The target is a lipocalin-like protein from Prolixibacter: MTGRTILLGLLLFIAAQPGCKKNDDLPPEKQILGVWVSTSTEDILDFTDEDTFYKSNKNIHEPYRYQLEKDSIEIQYVGESFIAVPPTKHKYTISGSRLTIDFASKHCFGFPTELLTFVKR

The starting design is a 94-residue minibinder: SLFEALKKLLKKKKPTADELDIIVDLFIDLIKSNPKIQAYINDDDANKYVKKLEKFAKKLEDGEESDDEEDEDLEKLQQQMMNDMDYLEHIENQ

The two are predicted to dock like this:
């Protein structure tokens, strides 16, 4: 047996693995990036980088800071307001093209007090 | 309630000068009558919102025709104030 035969067998084994058709194997920090459309409101969330997303609704485009933790997302409105808005933490799930954030348990500035579901654009 | 009355006016498209003046009055009354929310308010920033509303109201009183950019600016201000009112109402109800 030659080393070339073993290498060819290894390459064929690697090439025979099923391709990943979904992004659910990525860490949440990578999965969340991009544009998400609410299933129940007119909100569109654009997670542009690791600490910032923008909420759009018709004429409104508002910046938020966020930080992912294991089971929660910390969110803070950082746009214009006469209110000093503190950060809040919310349970979230992310799987494939669905993002769910629990705004019902704690109010987040600019969001309704509901469990919101978003679908990846 | 003052929150309900104010939010109803903020939802109106193309409010009149009188309606904008009422919005300003209700906004000031809400802040003055509610010490619980006052701790969350930056007075200088609140005054900026009042001045913007008064500028739009004066333009309408003077009969000046607004363009599309000015209409969008007012709608943006109304929605920003709606978000603020929803948050403050939540704080009051805690």
């Amino acid at each position: 047996m030659t080393g070339r035969t073993i290498l060819l067998g290894l390459l064929l084994f690697i090439a025979a693995q099923p391709g990943c058709k979904k992004n659910d194997d990525l860490p949440p920090e990578k999965q969340i990036l991009g544009v998400w459309v609410s299933t129940s409101t007119e909100d569109i969330l654009d997670f542009t980088d690791e600490d910032t997303f923008y909420k759009s609704n018709k004429n409104i485009h508002e910046p938020y800071r966020y930080q992912l933790e294991k089971d929660s997302i910390e969110i803070q409105y950082v746009g214009e307001s006469f209110i000093a808005v503190p950060p809040t933490k919310h349970k979230y799930t992310i799987s494939g093209s669905r993002l769910t954030i629990d705004f019902a348990s704690k109010h987040c500035f600019g969001f309704p007090t509901e469990l919101l579901t978003f679908v990846k654009r | 309630s003052l929150f309900e009355a104010l939010k109803k006016l903020l939802k109106k498209k193309k409010p009149t000068a009188d309606e904008l003046d009422i919005i300003v009055d209700l906004f000031i009354d809400l802040i003055k009558s509610n010490p619980k929310i006052q701790a969350y308010i930056n007075d200088d920033d609140a005054n900026k919102y009042v001045k913007k509303l008064e500028k739009f109201a004066k333009k309408l009183e003077d009969g000046e025709e607004s363009d599309d950019e000015e209409d969008e600016d007012l709608e943006k201000l109304q929605q920003q104030m709606m978000n603020d009112m929803d948050y403050l109402e939540h704080i009051e109800n805690q």

The site is made mostly of target loops. At its centre, target Phe82 sits among side chains from binder helices 2, 4 and 5, while binder Tyr40 and Asn42 form main-chain hydrogen bonds with target Ala84 and Phe82. Helix 5 also runs past target Asn59, Ile60, Ile83, His107 and Phe109. All structures and binding outcomes here come from computation, not experiment.

With D84Q, the binder is predicted to grip the target more tightly than the starting design does. In helix 5, Asp84 hydrogen-bonds to target Ser81 and lies against Phe82, Ile83 and Phe109. Glutamine touches all four and hydrogen-bonds to the Phe82 backbone. A longer, neutral side chain probably suits these nonpolar surroundings better than a carboxylate. This variant becomes the template, the best design so far, on which substitutions are made.

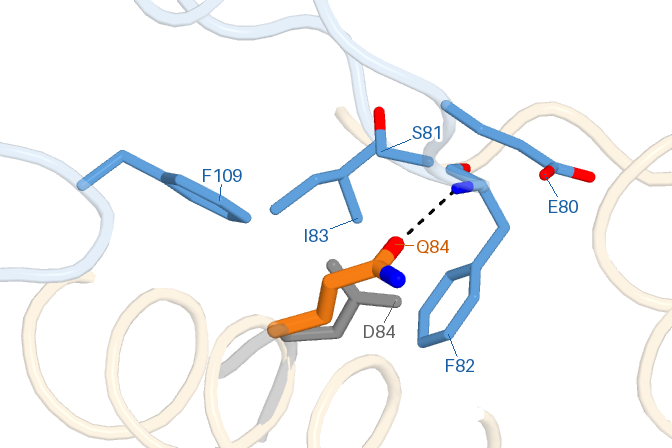
D84Q, with the old side chain gray, the new one orange, and target Glu80, Ser81, Phe82, Ile83 and Phe109 blue. Here and below, any dashes link polar atoms that lie close in one sampled model; the description keeps to bonds found in a majority of the models.

Modelling I41V/Q79E/Y87F suggests better binding. In the binder loop, Val41 meets target Phe82 as isoleucine does. In helix 5, Glu79 stays against target Ile60 and adds hydrogen bonds to Asn57 and Asn59, whose amides suit a carboxylate. Binder Phe87 keeps the tyrosine's contacts with target Ile83, Pro86 and Phe109 but loses His107. The credit cannot be divided among the three, and all enter the template.

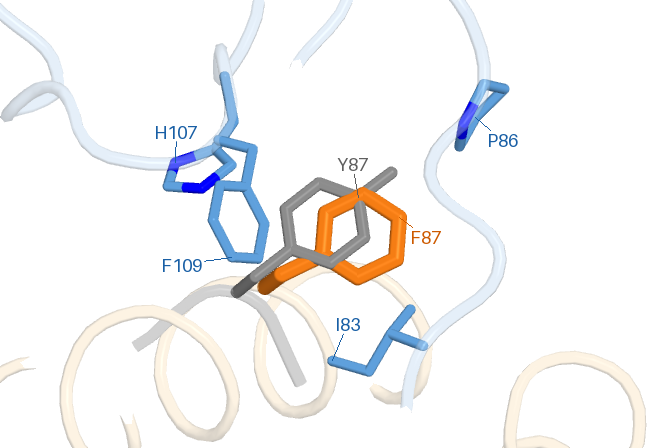
Y87F with target Ile83, Pro86, His107 and Phe109.

The next substitution is F27Q, and the predicted hold is tighter. Both side chains reach from helix 2 to target Phe82. Elsewhere, binder Glu79 settles against target Asn59, and binder Gln84 loses its backbone hydrogen bond. These shifts do not readily explain the gain. Gln27 is carried forward.

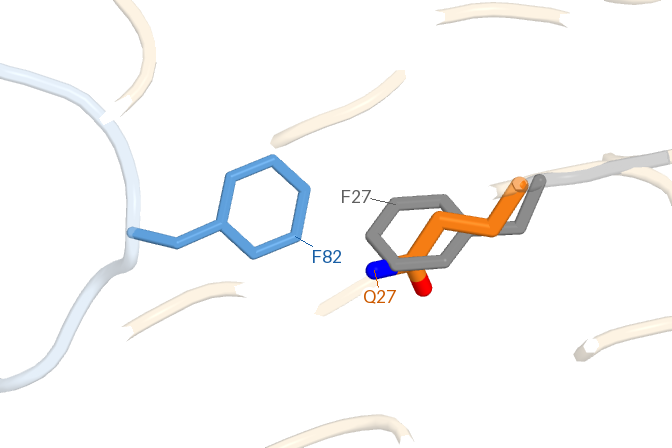
F27Q with target Phe82.

The D45N variant's affinity is estimated to be far lower than the template's. Asp45 in helix 4 rests against target Phe82; asparagine keeps that contact, touches target Ser81 and hydrogen-bonds to its backbone. The binder's Gln84 also recovers its backbone bond, and its Phe87 reaches target His107. The added contacts do not account for the loss, so the negative charge itself may matter. Asp45 stays.

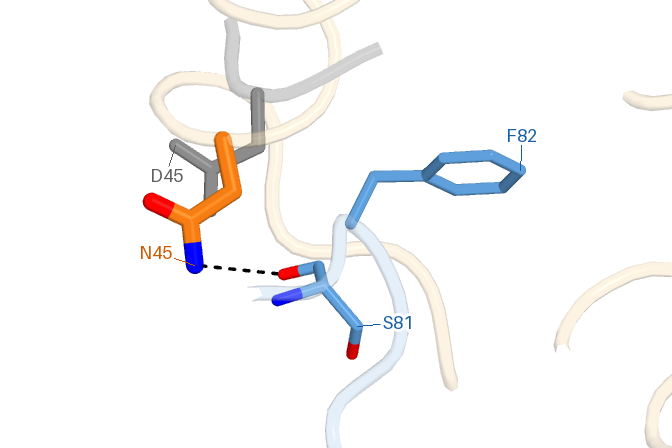
D45N with target Ser81 and Phe82.

Following Y49F, computed affinity increases. Tyr49 in helix 4 lies against target Ser81 and Phe82, and phenylalanine extends this to Glu80. Binder Gln84 also gains hydrogen bonds to target Ser81 and the Phe82 backbone. Without its hydroxyl, the ring may sit more closely against the loop. Phe49 joins the template.

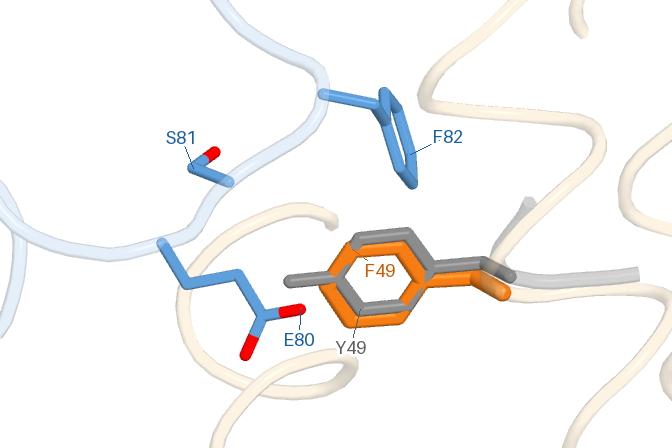
Y49F with target Glu80, Ser81 and Phe82.

Relative to the template, I31V weakens the modelled association. Neither residue at this helix 2 position makes a lasting contact with the target, so the effect is presumably indirect, perhaps through looser packing within the binder. Ile31 is retained.

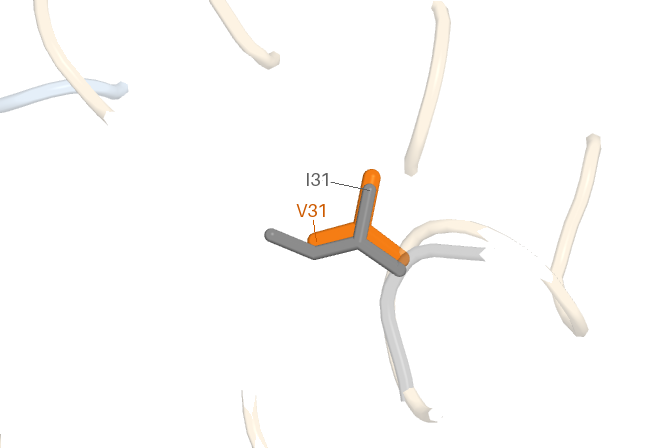
I31V, with no target residue near enough to draw.

Once N42L is made, the binder is expected to grip more tightly. This loop position keeps its main-chain hydrogen bond with target Phe82, and leucine adds packing against target Phe82, Ile83 and Ala84. Binder Phe87 also picks up target His107. The likely benefit is nonpolar contact along a stretch that asparagine holds only through its backbone. Leu42 is carried forward.

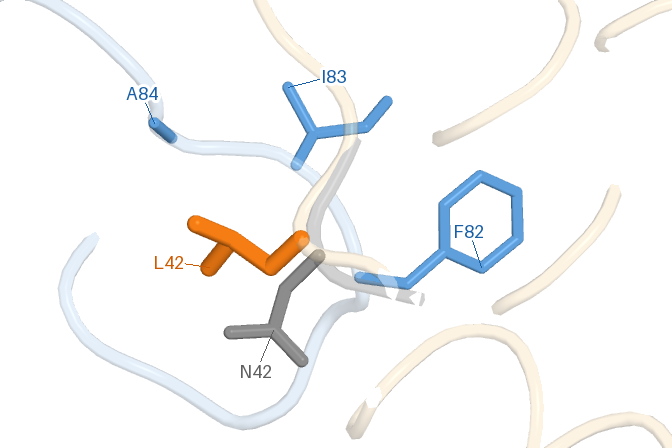
N42L with target Phe82, Ile83 and Ala84.

Calculations on K51E/Q80K/H90Y suggest poorer binding. Position 51 in helix 4 has no consistent target partner before or after. In helix 5, Lys80 replaces the glutamine's hydrogen bonds to target Glu62 and Glu80 with salt bridges, and Tyr90 meets target His107 as histidine does. Salt bridges need not repay the cost of stripping water from their charges, but this variant cannot single out a cause. None of the three is kept.

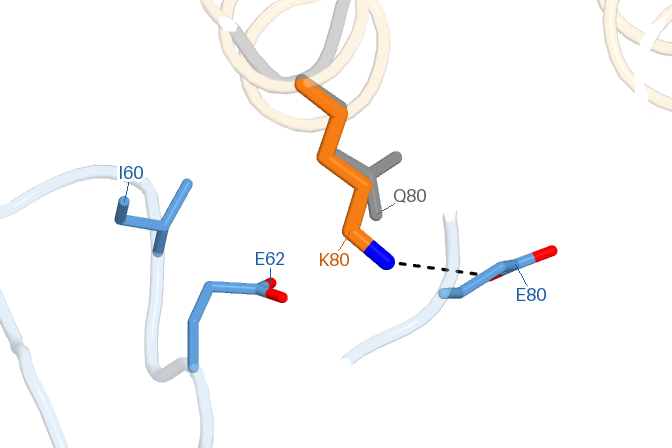
Q80K with target Ile60, Glu62 and Glu80.

For Y40L/K52L/F87V, the predicted hold is far looser. In the template, binder Tyr40 pairs with the backbone of target Ala84 and leans on Pro86, binder Lys52 forms a salt bridge with target Glu80, and binder Phe87 touches target Ile83, Pro86, His107 and Phe109. The variant cannot be placed reliably on the target, so its contacts are unknown. Losing two rings and a charge together may remove too much. The template stands.

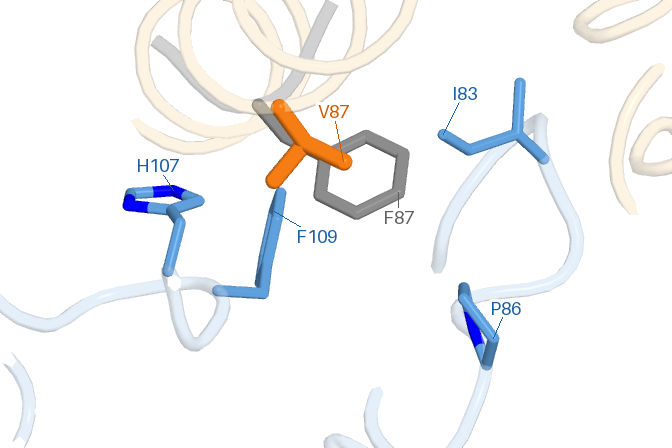
F87V with target Ile83, Pro86, His107 and Phe109.

The E75G variant's estimated affinity is close to the template's. Glu75 in helix 5 only grazes target Lys58 and Asn59, and glycine just brushes Asn59. Binder Phe87 loses target His107 at no evident cost. Position 75 appears peripheral, and the substitution is not adopted.

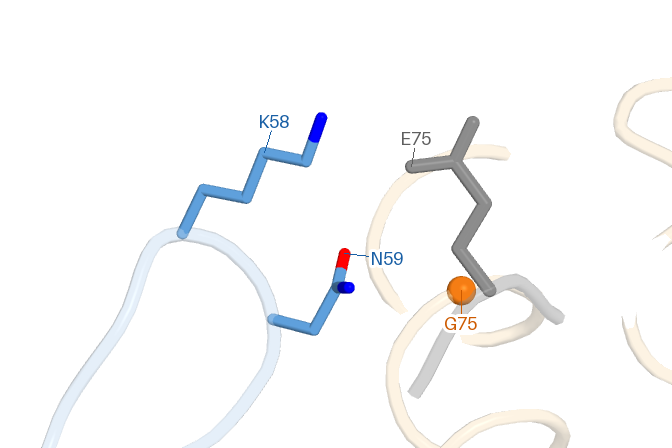
E75G with target Lys58 and Asn59.

After K13E, predicted affinity is essentially maintained. Neither lysine nor glutamate in this binder loop engages the target consistently, which probably explains why reversing the charge matters so little. The template keeps Lys13.

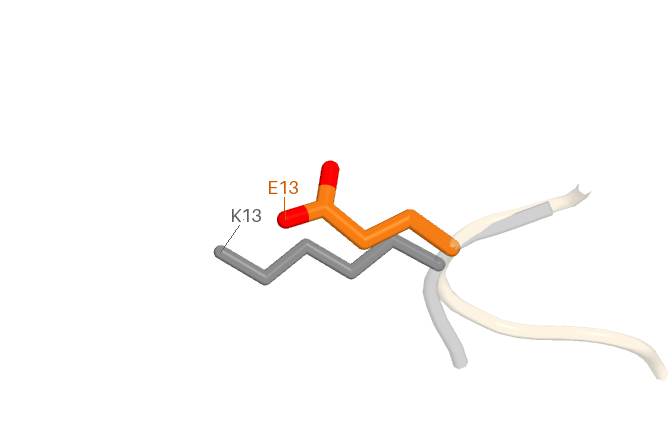
K13E, with no target residue near enough to draw.

Compared with the template, F87L greatly weakens the computed association. Leucine still reaches from helix 5 to target Ile83, His107 and Phe109, but trades Pro86 for Val85. Other contacts go too: binder Tyr40 leaves target Pro86, binder Val41 leaves target Phe82, and binder Glu79 loses its hydrogen bond to target Asn59. A broad aromatic ring here seems to help seat the whole interface, and hydrophobicity alone appears insufficient. Phe87 stays.

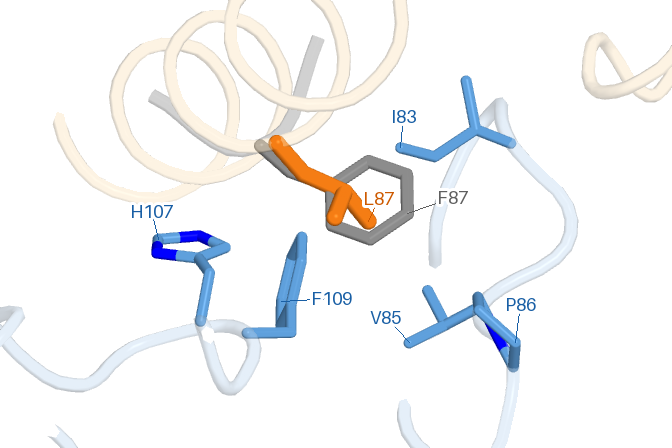
F87L with target Ile83, Val85, Pro86, His107 and Phe109.

With Q84F, the binder is predicted to grip far more loosely. Phenylalanine touches target Phe82 and Ile83 but gives up the glutamine's contacts with Ser81 and Phe109 and its bond to the Phe82 backbone. Binder Val41 and Met85 come away from target Phe82, and binder Gln80 loses its hydrogen bond to target Glu80. The ring is probably too bulky for this spot, and it offers the target backbone no polar partner. Gln84 is retained.

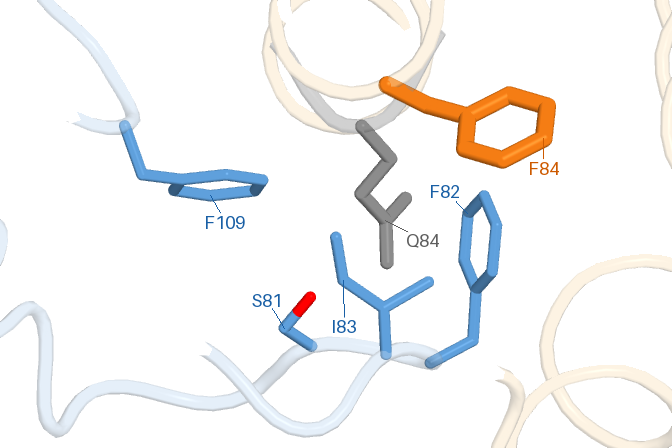
Q84F with target Ser81, Phe82, Ile83 and Phe109.

Modelling K52R suggests roughly unchanged binding. Both side chains form a salt bridge from helix 4 to target Glu80, so either positive group appears to serve. Lys52 remains in the template.

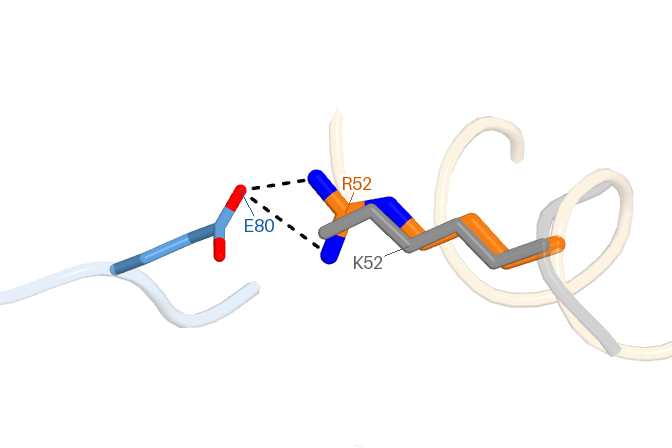
K52R with target Glu80.

With H90Y alone, the predicted hold is neither appreciably tighter nor looser. Either ring lies against target His107 from helix 5. This suggests that the loss with K51E/Q80K/H90Y involves one or both of the other substitutions. His90 stays.

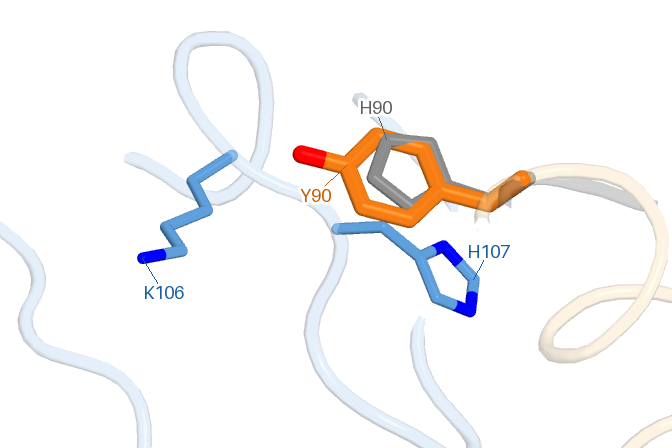
H90Y with target Lys106 and His107.

The L88I variant's affinity is estimated to be far below the template's. Both isomers contact target Phe82 and Ile83 from helix 5, but with isoleucine, binder Val41 loses target Phe82 and binder Phe87 loses target His107. Branching next to the backbone may suit the helix less well and disturb the packing around it. Leu88 is kept.

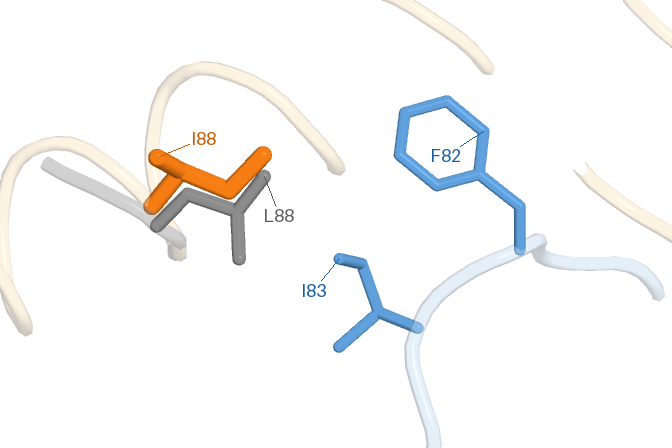
L88I with target Phe82 and Ile83.

The best design overall, F27Q/I41V/N42L/Y49F/Q79E/D84Q/Y87F, has a confidently modelled interface and is predicted to bind far better than the start: SLFEALKKLLKKKKPTADELDIIVDLQIDLIKSNPKIQAYVLDDDANKFVKKLEKFAKKLEDGEESDDEEDEDLEKLQEQMMNQMDFLEHIENQ

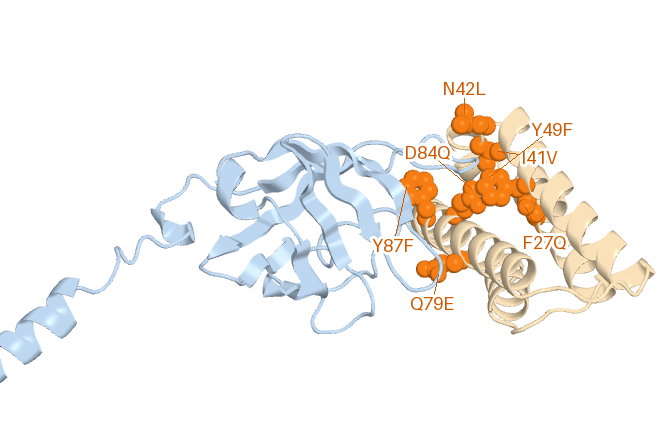
The final complex, with the target pale blue, the binder pale orange, and side chains that differ from the start as orange spheres.

The predictions favor a binder that encloses target Phe82 and pairs with the backbone of its loop through binder positions 40 and 42. The enclosure combines nonpolar binder residues (Val41, Leu42, Ala46, Phe49, Met85 and Leu88) with polar ones (Gln27, Asp45 and Gln84). Single substitutions support leucine at 42 and 88, a ring without a hydroxyl at 49, aspartate at 45, and glutamine at 27 and 84. Binder position 87 is best kept aromatic, spanning target Ile83, Pro86 and Phe109. Around this centre, the favored design sets its Glu79 against target Asn57 and Asn59, its Gln80 against target Glu62 and Glu80, and a positive residue at 52 against target Glu80.

Binder positions 13, 75 and 90 tolerate the substitutions tried. The predictions argue against phenylalanine at 27 or 84, a smaller aliphatic residue at 87, and even such conservative changes as D45N, L88I and, away from the contact surface, I31V.